The starting design is a 65-residue minibinder that lays two helices against its target, micrococcal nuclease. All structures and binding changes described here are computed from predicted interfaces, not measured.

Target sequence: MRKWVIFFIAIFFIAGCAQQNNGTTFVTTVEHVIDGDTVKIRKDGELVTVRLLNIDTPETYREKQAYGEEAKQFAKDVLLHKKVTIELSAKEKPYDRYGRLLAYIWMEDQTLYQEKIVKEGLARVAYMFDPDTKYAKQLYEAQEQAKKAKKRIWSVDGYVTEKGFDMSVWLDKAS

Starting design: MSPAEQRAAARVESAALAVREHELLIREEELKRRGAPRGEQARVSDQVHEAYDRIKAINAEYLSD

Modelled complex:
Amino acid sequence: MRKWVIFFIAIFFIAGCAQQNNGTTFVTTVEHVIDGDTVKIRKDGELVTVRLLNIDTPETYREKQAYGEEAKQFAKDVLLHKKVTIELSAKEKPYDRYGRLLAYIWMEDQTLYQEKIVKEGLARVAYMFDPDTKYAKQLYEAQEQAKKAKKRIWSVDGYVTEKGFDMSVWLDKAS
Amino acid sequence: MSPAEQRAAARVESAALAVREHELLIREEELKRRGAPRGEQARVSDQVHEAYDRIKAINAEYLSD
């Protein structure tokens, strides 16, 4: 009886893990990188723009911001032409007002991309709103590590703000 | 033009821009791969973002209706 209880517990854990894989996920390839928080994937034969949940990277165009090109290059290095798992927003309609798909992106090694780019100091945690708060704890922990190490966007006090990135602070302090 | 006709025209324009954005992204990637001059890469990257921003503007207007 005790041997079978242990066996059932093991089966229950395996089944539980299988149920975690039943979410709104699918496998695809990243075909293009627009910037560090925006990519294009192939979905049902069509090219779809993905806005990556819970992060914001510095701008790479017009009002260019420090580390924006580095964030874009990082996304290219780790995502471009790679097989990834897309985990959709828990919203009923997982699109923003621009028609972009809202998602988490998992690398082939099972690393959450948002966590990896935040830990590198190339993105701030942002737009942490219900229902898309599933990974809040690990994302804020990764951000605290990058802040303590003064990595990249965190190397100049006041560059990262609640609203984004302040280039006037960057130009004043980093020059 | 009626609101429905405006949305249809916006969808056609957005689709054409999406094709151009895709072509520019392919070119940007190739220029990077072959080590083209940084100025040439920057000009193509600016064109990618210009197309991307125009698509966002059209979609925001369309989705707001």

On the binder's first helix, E21 and E28 form salt bridges with target K40 and K72, respectively. Binder H22 and L25 rest against target H32, while binder E29 and K32 hydrogen-bond to target H81 and Q73. On the second helix, D46, H49, Y52 and D53 cover a patch around target I34 and Y61, and binder K56, N59 and A60 gather at target Y98.

Each step makes mutations in the template, the best binder design so far.

## Step 1: positions 22 and 56

H to D at position 22, with K to M at position 56, leaves a stronger predicted binder. D22 keeps the hydrogen bond to target H32 and the packing against target L47, though it no longer packs against that histidine. Binder K56 holds a positive charge near target R100, whereas M56 lies against both target Y98 and R100. Relief of repulsion is a plausible reason for the gain, but neither mutation is tested alone. Both enter the template.

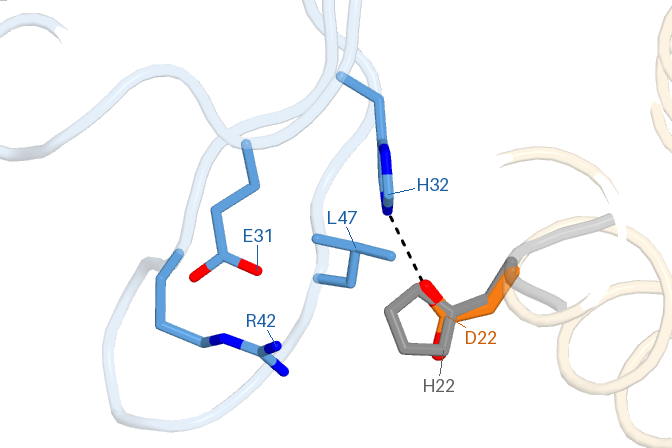
H to D at position 22, with the old side chain in gray, the new one in orange, and target E31, H32, R42 and L47 in blue. Throughout, dashed lines are the polar contacts of just the one model drawn; a bond that most other predictions lack is treated as absent in the text.

## Step 2: positions 28 and 52

For E to R at position 28 and Y to W at position 52, the predicted binding outlook is strongly negative. The variant has no reliable placement, so only the old contacts offer clues. Arginine would face target K72 with a like charge, and tryptophan lacks the hydroxyl that binder Y52 can offer target R100. The template stays.

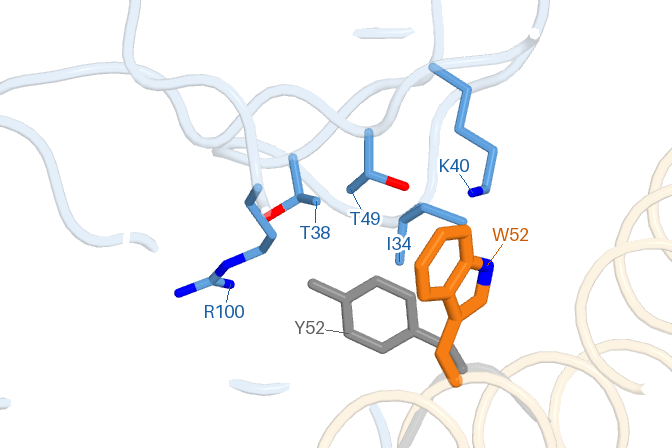
Y to W at position 52, overlaid on the template's pose, with target I34, T38, K40, T49 and R100.

## Step 3: positions 22 and 28

The thing to know about D to M at position 22 with E to Q at position 28 is that the pair greatly weakens the predicted interaction. No trustworthy pose emerges. Methionine is a poor substitute in the hydrogen bond to target H32, and glutamine keeps glutamate's shape without the charge that attracts target K72. Either loss could matter, and neither mutation is kept.

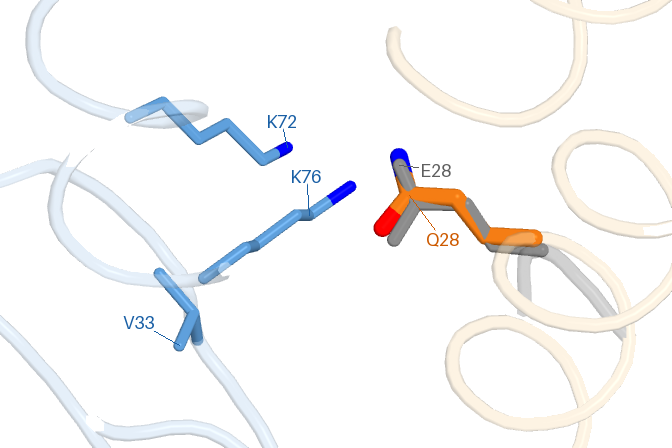
E to Q at position 28, with target V33, K72 and K76.

## Step 4: positions 26 and 50

Checked in silico, I to F at position 26 with E to V at position 50 looks like a major downgrade. In the template, these positions only graze target H32 and Y61, yet the variant cannot be placed with confidence. Such faint contacts do not explain the result. The pair is dropped.

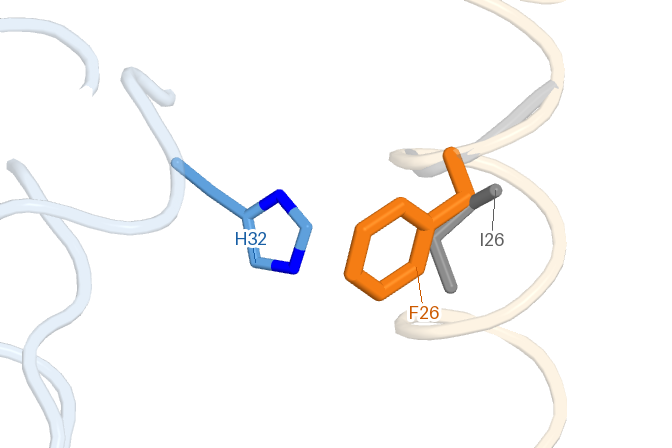
I to F at position 26, overlaid on the template's pose beside target H32.

## Step 5: positions 29 and 56

E to D at position 29, with M to F at position 56, leaves a much weaker predicted binder. Its pose is uncertain. Aspartate is one carbon shorter than glutamate and may fall short of target H81, while a rigid ring may fit target Y98 and R100 less readily than flexible methionine. The template is unchanged.

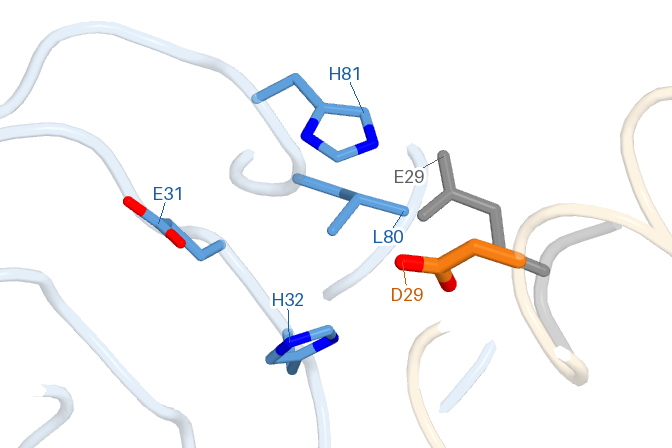
E to D at position 29, with target E31, H32, L80 and H81.

## Step 6: positions 46 and 52

With D to Q at position 46 and Y to I at position 52, the computed binding outlook is far poorer. Q46 retains little of the packing against target Y61. I52 still meets target I34, but gives up target T38 and the hydrogen bond to target R100. On the other helix, binder E28 and E29 lose target K72 and H81, suggesting that the disturbance spreads across the interface. Both mutations are discarded.

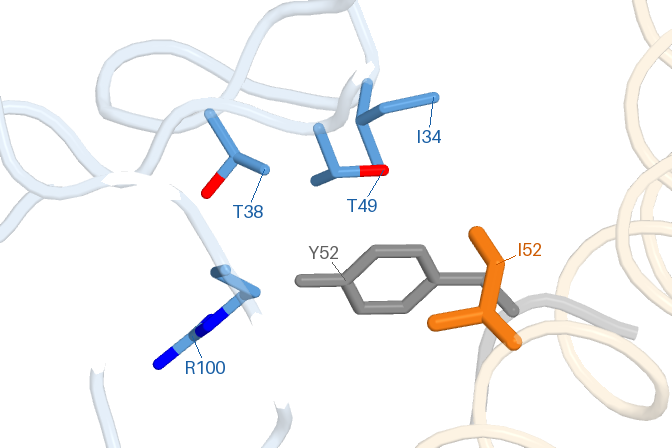
Y to I at position 52, with target I34, T38, T49 and R100.

## Step 7: positions 51 and 59

The thing to know about A to V at position 51 with N to H at position 59 is that the pair strengthens the predicted interaction. Position 51 has no lasting target contact before or after. H59 gives up asparagine's hydrogen bond to the backbone of target Y98, but packs against target G99 as well as Y98. Elsewhere, binder L25 slips off target K40. The ring may suit this target loop, or valine may help indirectly; the two cannot be separated here. Both join the template.

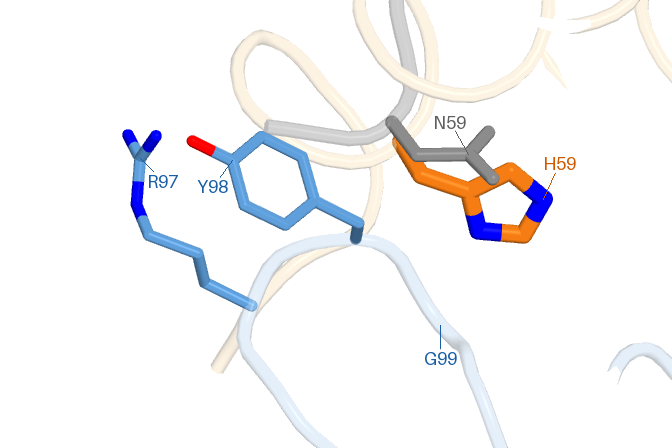
N to H at position 59, with target R97, Y98 and G99.

## Step 8: positions 16 and 58

Checked computationally, A to R at position 16 with I to L at position 58 looks like a wash. Neither helical position steadily touches the target in either design, which probably explains why little changes. The template from step 7 stands.

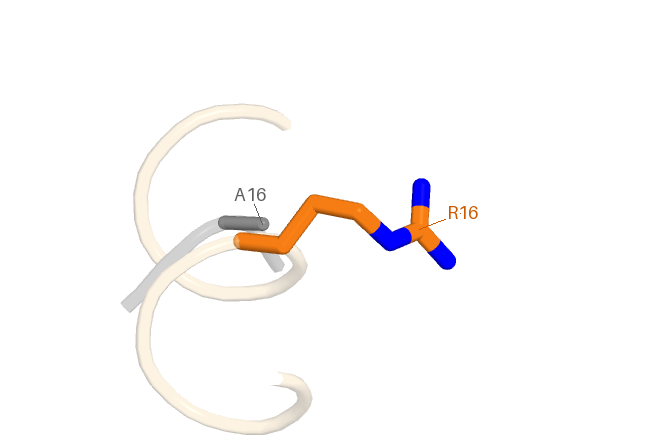
A to R at position 16, with no target residue near enough to draw.

## Step 9: positions 25 and 50

L to K at position 25, with E to R at position 50, leaves a design expected to bind far more weakly. It finds no convincing pose. Binder L25 sits against target H32 and I34, where lysine may be too polar. Binder E50 only brushes target Y61, so the contacts say little about its charge reversal. Neither mutation is carried forward.

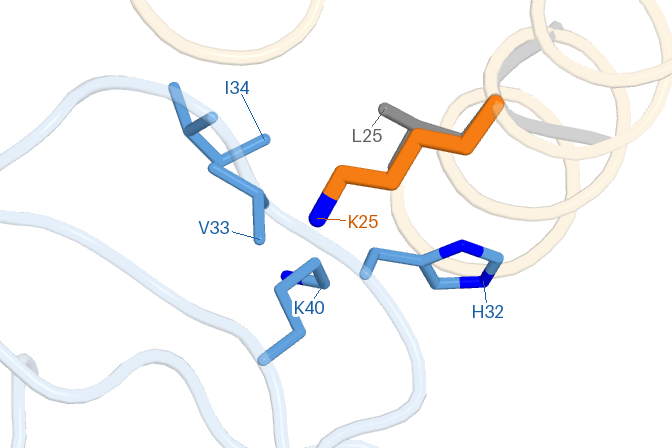
L to K at position 25, overlaid on the template's pose, with target H32, V33, I34 and K40.

## Step 10: positions 14 and 22

For S to D at position 14 and D to E at position 22, the modelled binding outlook is negative. Position 14 makes no steady contact either way. The longer E22 keeps target H32 and L47 and gains a salt bridge to target R42, but also approaches the like charge of target E31.

Meanwhile, binder E29 abandons target H81 for H32, binder L25 regains target K40, and binder H59 hydrogen-bonds to the backbone of target Y98. The repulsion and the loss of target H81 may outweigh the added contacts. The template stays.

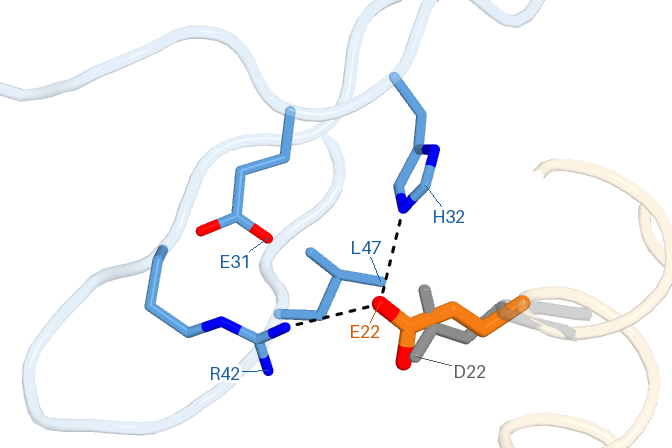
D to E at position 22, with target E31, H32, R42 and L47.

## Step 11: positions 49 and 52

What matters about H to M at position 49 with Y to I at position 52 is that the pair sharply weakens the modelled interaction. M49 keeps target Y61 and adds R62, but loses target I34 and the hydrogen bond to target T60. I52 holds target I34 while losing target T38, T49 and R100. The binder shifts, and its E28 and E29 form new contacts with target Y61 and K76. The original polar rings probably help seat the second helix, and the template retains them.

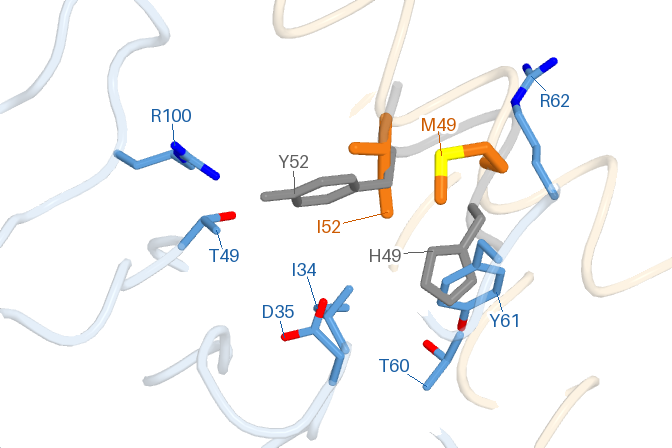
H to M at position 49 and Y to I at position 52, with target I34, D35, T49, T60, Y61, R62 and R100.

## Step 12: positions 56 and 64

Checked in silico, M to Y at position 56 with S to Q at position 64 looks like a steep downgrade. Y56 still lies against target Y98 and R100, while Q64, in the binder's tail, mostly loses serine's contact with target R97. Binder L25 regains target K40, but the pose moves, perhaps to accommodate the bulkier ring. The pair is set aside.

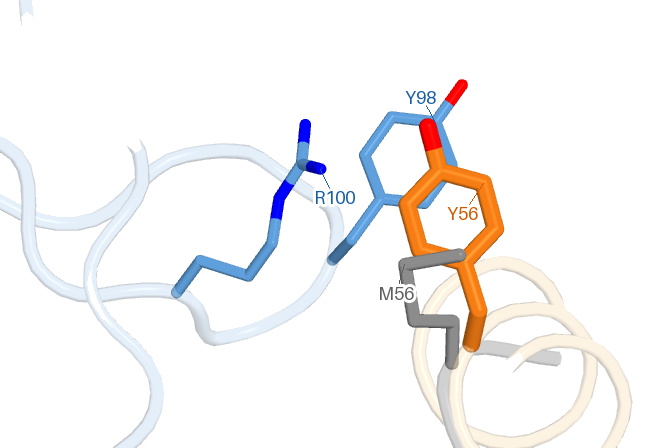
M to Y at position 56, with target Y98 and R100.

## Step 13: positions 56 and 59

M to L at position 56, with H to E at position 59, leaves a far weaker predicted binder. L56 keeps methionine's partners, E59 holds target Y98 but loses G99, and binder L25 again picks up target K40. These modest changes hardly explain so large a drop, though branched leucine or the loss of the ring may spoil the fit. The template is unchanged.

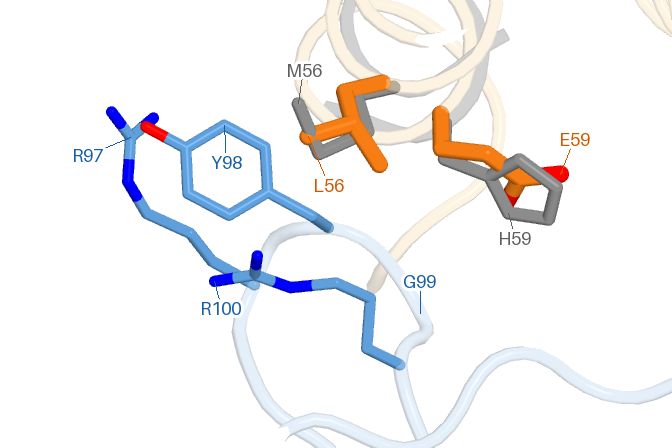
M to L at position 56 and H to E at position 59, with target R97, Y98, G99 and R100.

## Step 14: positions 25 and 65

With L to R at position 25 and D to Q at position 65, the predicted binding outlook is much worse. R25 still rests on target H32 and I34, and the binder's last residue still only skims target K93. However, binder E28 loses target K72, and binder E29 trades target H81 for K76, a positive charge that binder K32 now also approaches. This rearrangement of the first helix's contacts may outweigh a new hydrogen bond from binder D46 to target Y61. Neither mutation is kept.

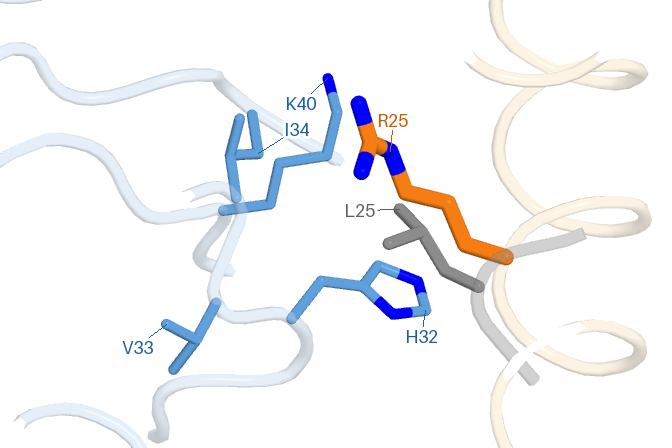
L to R at position 25, with target H32, V33, I34 and K40.

## Step 15: positions 22 and 28

The thing to know about D to A at position 22 with E to K at position 28 is that the pair severely weakens the computed interaction. The pose is unresolved. Alanine's side chain cannot hydrogen-bond to target H32, and lysine would presumably repel target K72. The template keeps both acids.

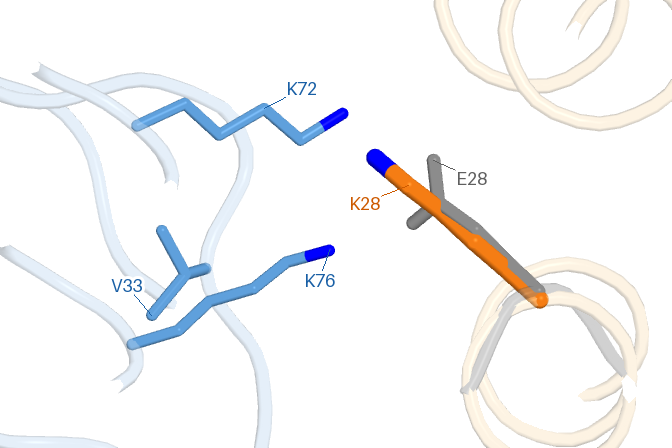
E to K at position 28, overlaid on the template's pose, with target V33, K72 and K76.

## Step 16: positions 22 and 46

Checked computationally, D to Y at position 22 with D to S at position 46 looks like a large downgrade. With no dependable pose, the reasons are tentative. Tyrosine may crowd target H32 and L47, while small, neutral serine cannot keep the salt bridge to target K64 and offers less surface to target Y61. The template stays.

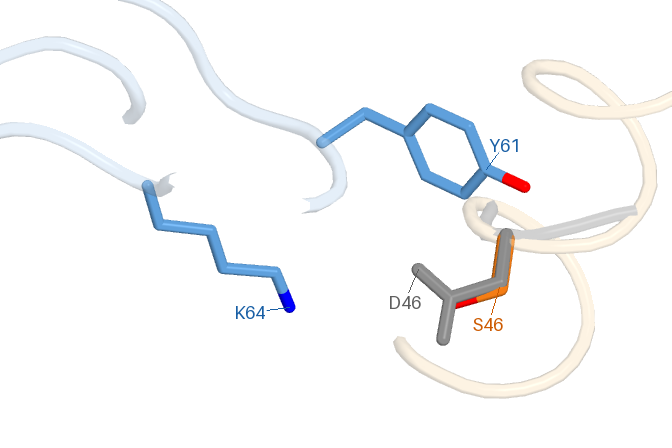
D to S at position 46, overlaid on the template's pose, with target Y61 and K64.

## What the target favors

The best design is the template from step 7, which carries H to D at position 22, A to V at position 51, K to M at position 56 and N to H at position 59. It has a confidently modelled interface and is predicted to bind far better than the start.

Final design: MSPAEQRAAARVESAALAVREDELLIREEELKRRGAPRGEQARVSDQVHEVYDRIMAIHAEYLSD

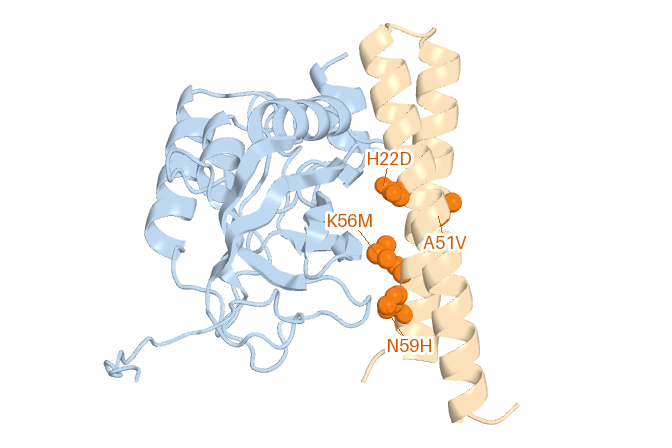
The final complex, with the target in pale blue, the binder in pale orange, and side chains that differ from the start as orange spheres.

Because every mutation comes paired, preferences at single positions are inferences. On the first helix, the predictions favor acids around a hydrophobic center. Binder E21, D22, E28 and E29 face target K40, H32, K72 and H81, respectively, while binder L25 covers target H32 and I34.

On the second helix, they favor D46 beside target Y61 and K64, followed by rings that both pack and hydrogen-bond: binder H49 and Y52 share target I34 and reach target T60 and R100, respectively. The target loop from R97 to R100 appears to suit flexible, uncharged M56 and the ring of H59, supported by the binder's small A60 and S64.

The predictions argue against removing the negative charge at binder position 28 or 46, placing a positive one at 25, shortening E29, or replacing H49 or Y52. Variants with A, E, M or Y at position 22, or F, L or Y at position 56, also fall behind. Even light contacts deserve caution, since both variants that replace binder E50 lose a reliable pose.